Editing a minibinder against ribosome maturation factor RimM

The surface that the binder covered on RimM, a bacterial ribosome maturation factor, consisted mostly of strands and loops, with aromatic and aliphatic side chains set among acidic ones. The 68-residue starting minibinder paired a short strand with a strand of the target and laid its third helix across a neighbouring patch.

Target sequence: MTATSPYLELGYVARAHGLRGEVAIRALDPASETLDTVDRIWVRTRAGVEREMRLEALRPTPKEDIVVLEGVESRNDAEALVGAKVFVFREDLEPPAEGEFFQGDLVGLDAVDANGNALGRVEEIWTTGEVPNLVIRASGREELVVPFADEFVPTVDLEARRIVIHPPEYVEAGRKGAESGGGPEDAE

Starting binder sequence: MKKKPFKIKKFTFEDLYIFFKKITLEEFEKRLYEAEKAYEKDPTPENRAKLKSMLIFYAWFKSKEEAR

In silico complex, binder last:
């Protein structure tokens, strides 16, 4: 039921660009450089029409990629695509190496501890440090930040859409909590 | 602002050891201090997550230094 999709959602067509059929594609993940690496995309229009489209050219800007799509030659053609979802074919990407994952496969995983108790859901991934971190949230709980490393994440099960977490002991900023411990007062 | 990679690797213990061998505890403490100040100045979710991650790794790093 939760089988891996043949597509990875990348972004959407934000607007027509210029008069010759270029489109601006805005990535849902603004750090993505994936469009530079593929020669085709899968497009789902607002009307639900889905089709493969070849990339003829790409020019990045700070906010968007300006893209020439085969067969999209006028502003009217481009405007018909505004709001379309843009996907890449999973098979067109280098498969992840052992221990490597597409970020899009990790966001949305149900997080559990070693006993199967729910910890929340992976909502964000922060890669600004030296080690990626998963941000796991559950309603009514403080977010759990987990370094994406074997000591803290023994298992990733993409088929089950589940991730096993060894939660690190949370400490307050300034490290005082490690010695005093989280008392009953932190149970909120 | 750095671009976010499409694929990420789960770090092995060996990866962490190699990384932390290249950095002194003093340098790590400097980076931790900078993360604390960044969060105090601008409490975004990103800065909060970075600080929390660095606190976790600081504790981990110290435990490995003392055991080795």
């Amino acid at each position: 039921m939760t089988a891996t999709s043949p597509y990875l959602e990348l972004g959407y067509v934000a607007r027509a660009h210029g008069l010759r059929g270029e489109v601006a594609i805005r990535a849902l993940d603004p750090a993505s450089e994936t469009l530079d690496t593929v020669d085709r995309i899968w497009v789902r229009t607002r009307a639900g029409v889905e089709r493969e489209m070849r990339l003829e050219a790409l020019r990045p800007t700070p906010k968007e990629d300006i893209v020439v799509l085969e067969g999209v030659e006028s502003r009217n053609d481009a405007e018909a695509l505004v709001g379309a979802k843009v996907f890449v074919f999973r098979e067109d990407l280098e498969p992840p190496a052992e221990g490597e994952f597409f970020q899009g496969d990790l966001v949305g995983l149900d997080a559990v501890d070693a006993n199967g108790n729910a910890l929340g859901r992976v909502e964000e991934i922060w890669t600004t440090g030296e080690v990626p971190n998963l941000v796991i949230r559950a309603s009514g709980r403080e977010e759990l930040v987990v370094p994406f490393a074997d000591e803290f994440v023994p298992t990733v099960d993409l088929e089950a859409r589940r991730i096993v977490i060894h939660p690190p002991e949370y400490v307050e900023a300034g490290r005082k909590g490690a010695e005093s411990g989280g008392g009953p007062e932190d149970a909120e | 602002m750095k671009k976010k990679p499409f694929k990420i690797k789960k770090f092995t213990f060996e990866d962490l050891y190699i990384f932390f061998k290249k950095i002194t505890l003093e340098e790590f403490e400097k980076r931790l201090y900078e993360a604390e100040k960044a969060y105090e100045k601008d409490p975004t979710p990103e800065n909060r997550a970075k600080l929390k991650s660095m606190l976790i790794f600081y504790a981990w790093f110290k435990s490995k230094e003392e055991a080795r």

All structures and binding effects here were computed, and would need experiments to confirm them. Each mutant was made from the best design so far, called the incumbent, and compared with it.

1. Phe6Glu/Ile8Met/Phe19Lys changed the binder's strand, the loop before it and the first helix. Phe6 had rested against target Leu8, Leu10, Thr34, Leu93 and Phe102, Ile8 against a patch including target Leu106 and Phe148, and Phe19 against target Glu130. Carrying these edits, the binder was predicted to bind worse than the incumbent, and they were dropped. No reliable bound structure emerged. Placing a charge in the greasy site of Phe6 may have been costly, but no edit was isolated.

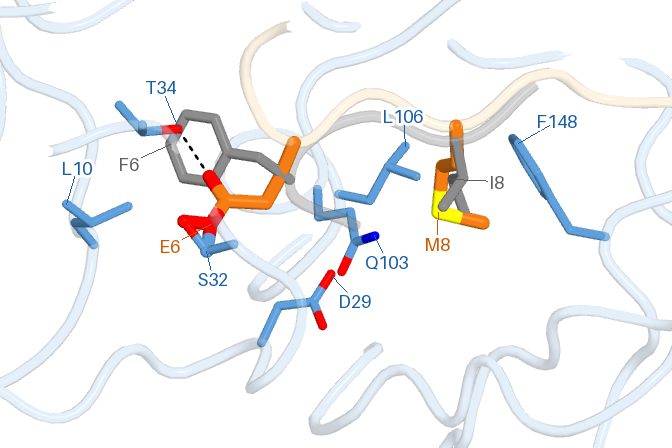
Phe6Glu and Ile8Met near target Leu10, Thr34, Leu106 and Phe148, with old side chains gray, new ones orange and target residues blue. These views use one predicted model apiece and draw its polar contacts as dashes; only those that persist from model to model count as bonds in the text.

2. Asp15Glu lengthened an acidic side chain in the first helix that had no lasting contact with RimM. The variant was predicted to bind about as well, so the incumbent stayed. Glu15 also made no lasting contact, which probably explained the tie, although some contacts shifted near the binder's N-terminus.

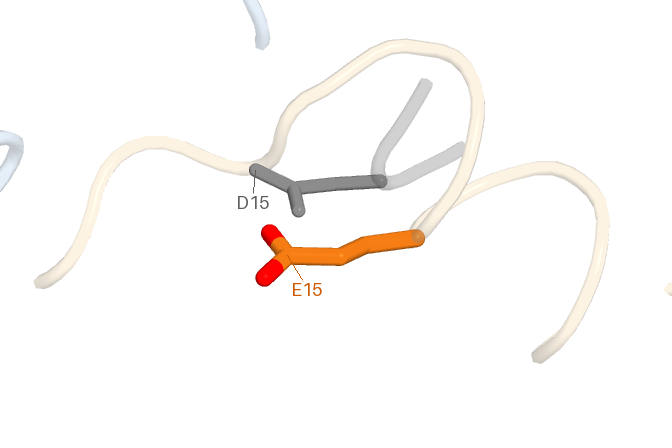
Asp15Glu, with no target residue near enough to draw.

3. Phe6Leu shrank the loop residue that lay in the hydrophobic patch around target Leu8 and Phe102. Binding was expected to stay level with the incumbent, and the edit was not kept. Leu6 held on to target Phe102 and the backbone hydrogen bond with Gln103, but left the rest of the patch. A smaller nonpolar side chain apparently sufficed.

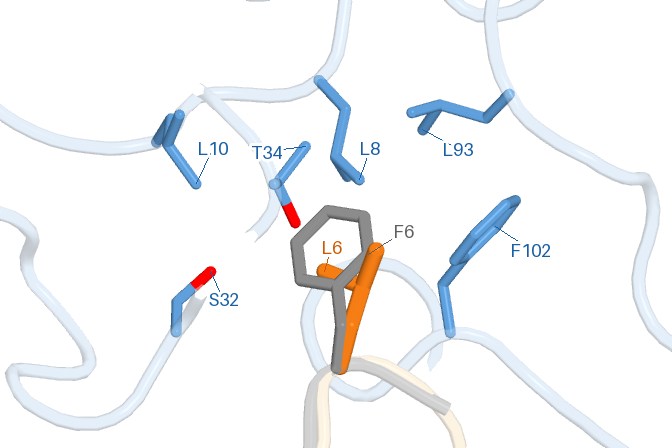
Phe6Leu beside target Leu8, Leu10, Leu93 and Phe102.

4. Tyr33Phe removed the hydroxyl from a second-helix residue with no persistent hold on the target. Its predicted effect on binding was neutral, leaving the incumbent in place. Phe33 likewise stayed off the target, so the hydroxyl presumably had little to offer this interface.

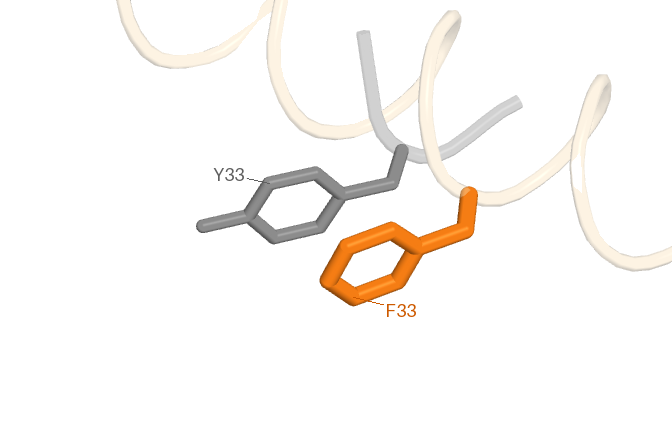
Tyr33Phe, with no target residue within drawing range.

5. Leu16Ile moved the branch point of a first-helix side chain that touched target Ala149. With this edit, the binder was predicted to bind like the incumbent, which was retained. Ile16 touched the same alanine, suggesting that either aliphatic shape could cover it.

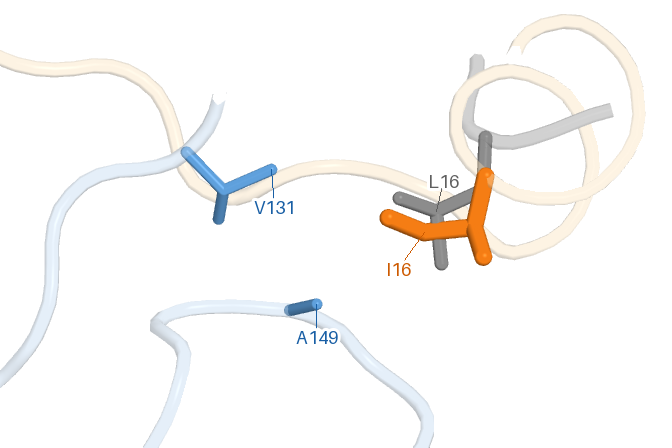
Leu16Ile beside target Val131 and Ala149.

6. Lys9Asp/Leu16Tyr/Glu36His/Leu55Tyr altered the strand and all three helices. Leu16 had touched target Ala149, Lys9 had grazed target Glu100 and nearby residues, Leu55 had brushed the region of target Val171, and Glu36 had no stable partner. The variant was predicted to bind far worse and was discarded. Its placement was too uncertain for contacts to explain the loss. Repulsion between Asp9 and the acidic target, or crowding by either tyrosine, remained possibilities.

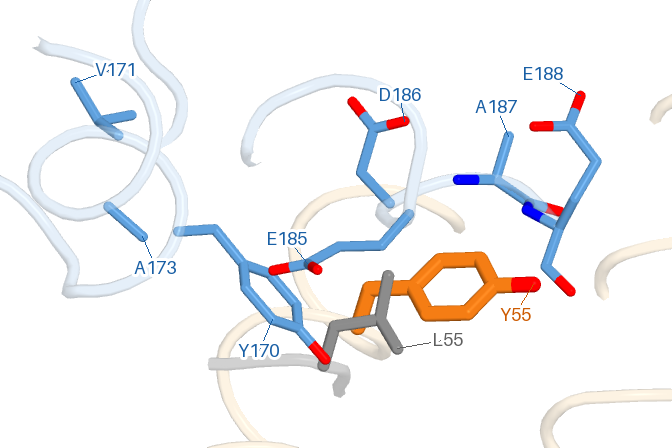
Leu55Tyr near target Tyr170, Val171 and Ala173.

7. Lys10Tyr replaced a loop lysine that formed a salt bridge with target Asp150 and lay along Phe148, Ala149 and Val153. Binding was expected to match the incumbent, and lysine was kept. Tyr10 lost the salt bridge but preserved that packing and a backbone hydrogen bond with target Gly99, while adding packing against Phe101 and Asp150. The ring's broader surface may have compensated for the missing charge.

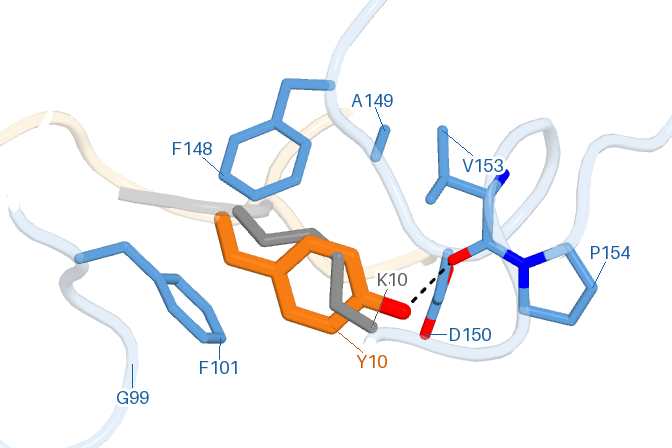
Lys10Tyr among target Phe101, Phe148, Asp150 and Val153.

8. Lys7Ile/Lys10Ala/Phe57Trp removed two lysines and enlarged a third-helix ring. Lys7 had lain across target Glu100 and Phe102, Lys10 had paired with target Asp150, and Phe57 had pressed on target Val131 and Pro147. The computed effect was a reduction in binding, so the incumbent stood. The complex could not be modelled with confidence. Alanine may have surrendered the packing that both lysine and tyrosine supplied, or tryptophan may have been too bulky.

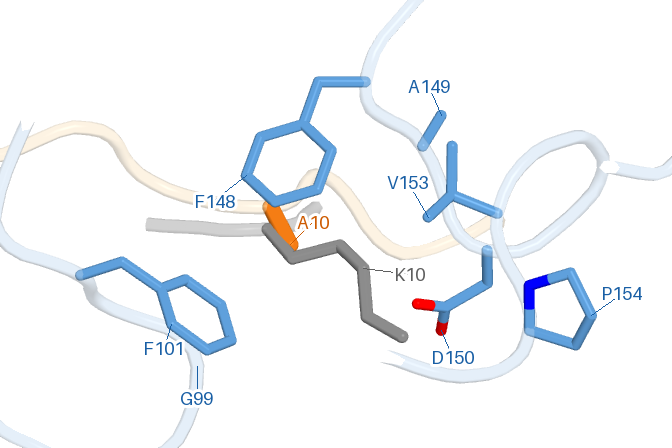
Lys10Ala near target Phe148, Ala149, Asp150 and Val153.

9. Phe13Tyr/Glu36Gln/Lys52Asn made an edit in each helix. Phe13 had touched target Glu151, Glu36 had no regular contact, and Lys52 had formed salt bridges with target Glu142 and Glu143. Carrying these edits, the binder was predicted to bind like the incumbent, and none was adopted. Tyr13 and Asn52 only skimmed the target, and Gln36 stayed free. The lost salt bridges may have been worth little, as is common where water competes for charges.

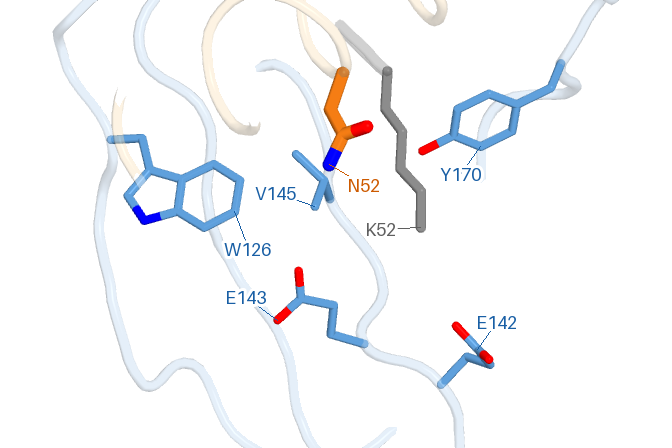
Lys52Asn near target Glu142, Glu143, Val145 and Tyr170.

10. Lys7Ile, now alone, replaced the strand lysine that hydrogen-bonded to the backbone of target Glu94. The variant was predicted to bind about as well and was not carried forward. Ile7 gave up that bond but still leaned on target Glu100 and Phe102, which was perhaps enough. This edit by itself therefore seemed unlikely to explain mutant 8.

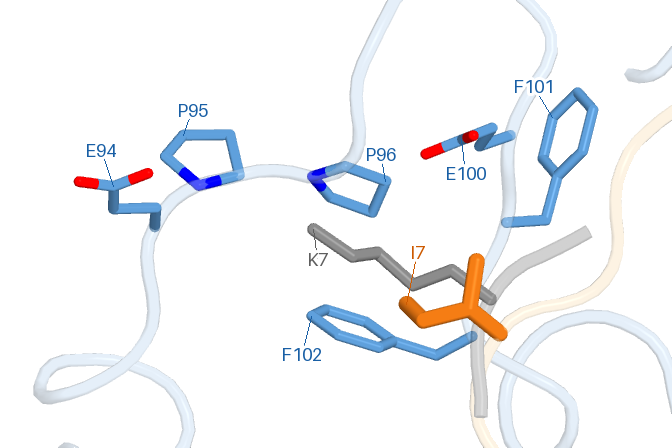
Lys7Ile beside target Glu94, Glu100 and Phe102.

11. Phe11Leu/Glu46Tyr/Ile56Ser changed the loop after the strand and the third helix. Phe11 had contacted target Val131, Pro132 and Ala149; Glu46, target Trp126 and Thr128; and Ile56, target Pro147, Phe152 and Pro168. Binding was expected to increase, and this mutant became the incumbent. Each new residue kept the same partners, while binder Ala59 gained contact with target Val171. Tyrosine may have suited the tryptophan surface better than a carboxylate did, but the contacts did not single out a cause.

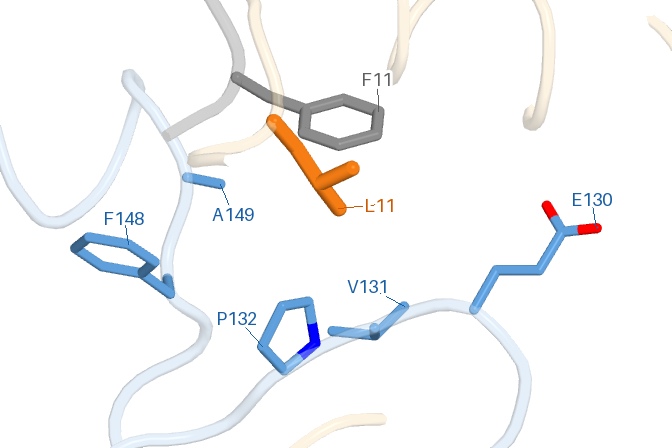
Phe11Leu among target Val131, Pro132, Phe148 and Ala149.

12. Leu55Gln put a polar side chain at a third-helix position that now rested on target Tyr170. The predicted effect was an improvement in binding, and the edit joined the incumbent. Gln55 kept that contact and added packing and a backbone-to-backbone hydrogen bond with target Val171, while binder Glu36 engaged target Ala173. Because the bond to Val171 used main-chain atoms, glutamine probably helped indirectly, letting this target loop settle against the binder.

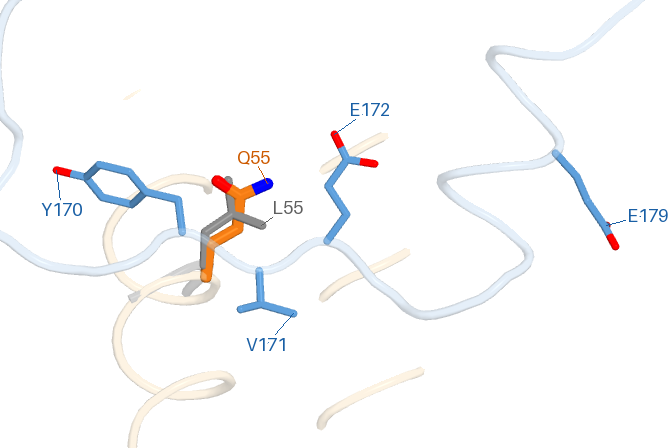
Leu55Gln beside target Tyr170, Val171 and Glu172.

13. Lys2Gln/Phe6Leu/Lys7Arg/Ile8Val reworked the N-terminal loop and strand. Lys2 had no settled partner, Phe6 and Ile8 occupied their hydrophobic patches, and Lys7 lay on target Glu100 and Phe102. With these edits, the binder was predicted to bind better and became the incumbent. Gln2 reached target Trp126, and Arg7 added a salt bridge with target Glu100. Leu6 and Val8 packed less widely but kept their backbone hydrogen bonds. The added contacts may have outweighed the lost packing, though the gain could be credited only to the set.

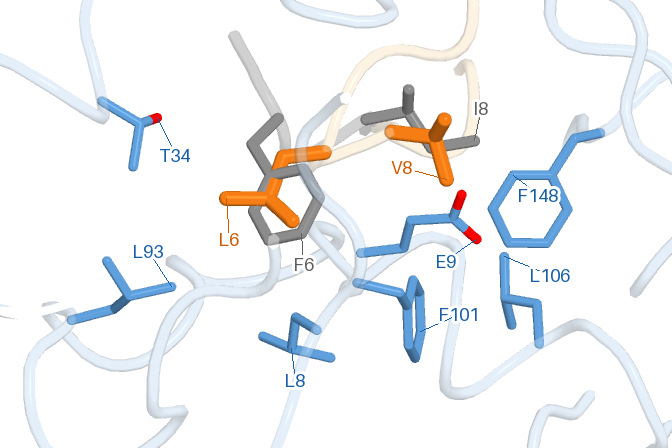
Phe6Leu and Ile8Val near target Leu8, Leu93, Phe101 and Phe148.

14. Leu32Val/Tyr33Phe/Ser56Ile/Trp60Tyr edited the second and third helices. Leu32 and Tyr33 had come to touch target Ala173 and Ala178, respectively, Ser56 sat against target Pro147, Phe152 and Pro168, and Trp60 hydrogen-bonded to target Glu151. The variant was predicted to bind worse and was set aside. Val32 left Ala173, Phe33 spread onto target Arg175 and Glu179, Ile56 kept the same neighbours, and Tyr60 packed without the hydrogen bond. Binder Glu36 also lost its bond to Ala173. These losses, or the restored bulk at position 56, could have been responsible.

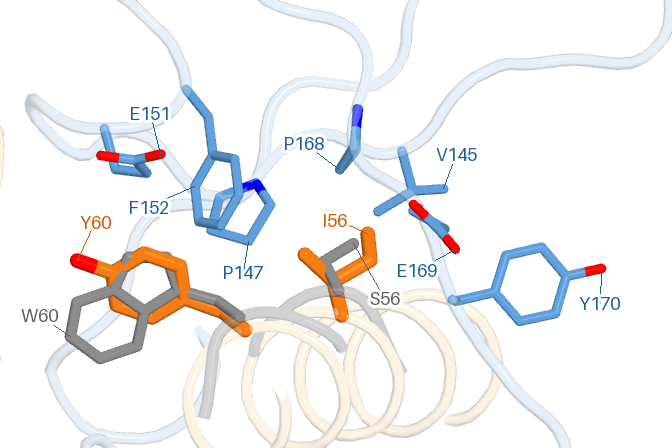
Ser56Ile and Trp60Tyr near target Pro147, Glu151, Phe152 and Pro168.

15. Phe13Thr removed a first-helix ring that lay against target Asp150 and Glu151. Binding was expected to remain level, so the incumbent was unchanged. Thr13 made only glancing contact with Asp150, while binder Arg48 gained a salt bridge with target Glu142. As in mutant 9, close packing at position 13 appeared dispensable.

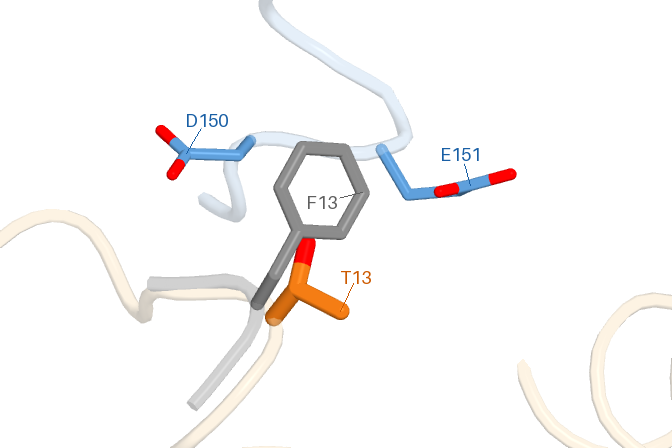
Phe13Thr beside target Asp150 and Glu151.

16. Lys3Asp/Pro45Met/Trp60Phe changed the N-terminal loop and third helix. Lys3 had brushed target Leu28 and Asp29, Pro45 had touched target Trp126, and Trp60 had bonded to target Glu151. The computed effect on binding was neutral, and the edits were not kept. Met45 extended its packing to target Val135, Asp3 touched target Pro30 but approached the like charge of Asp29, and Phe60 met Glu151 without a hydrogen bond. Gains and losses may have cancelled.

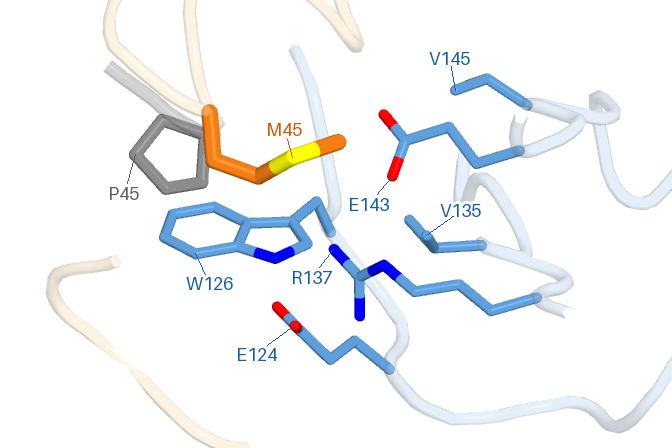
Pro45Met near target Trp126 and Val135.

The best design overall was mutant 13, which carried Lys2Gln/Phe6Leu/Lys7Arg/Ile8Val/Phe11Leu/Glu46Tyr/Leu55Gln/Ile56Ser. It was predicted to bind far better than the starting design, with a confidently modelled interface.

Final binder sequence: MQKKPLRVKKLTFEDLYIFFKKITLEEFEKRLYEAEKAYEKDPTPYNRAKLKSMQSFYAWFKSKEEAR

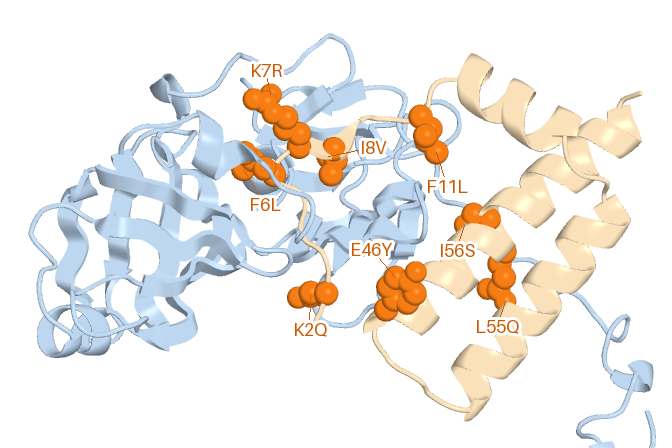
The final complex, with the target pale blue, the binder pale orange and side chains that differ from the start shown as orange spheres.

The predictions favored a binder whose positions 6 to 11 made backbone hydrogen bonds to target Gly99, Phe101, Gln103, Phe148 and Asp150. Modest nonpolar side chains sufficed at binder positions 6, 8 and 11. Arginine at 7 complemented target Glu100, and position 10 accepted lysine or tyrosine, both long enough to pack against the target.

Along the binder's third helix, the favored design placed Tyr46 on target Trp126, a small Ser56 and an aromatic Phe57 on target Pro147, and Trp60 on target Glu151. Glutamine at binder position 55, beside target Tyr170 and Val171, gave the only predicted gain traced to a single edit. Binder positions 13 and 15 tolerated the substitutions tried.

The predictions disfavored combinations that put an acid at binder position 6 or 9, cut position 10 to alanine, enlarged positions 16, 55 or 57, or loosened the hold on target Ala173. Each of these came with other edits, so each remained a tentative warning.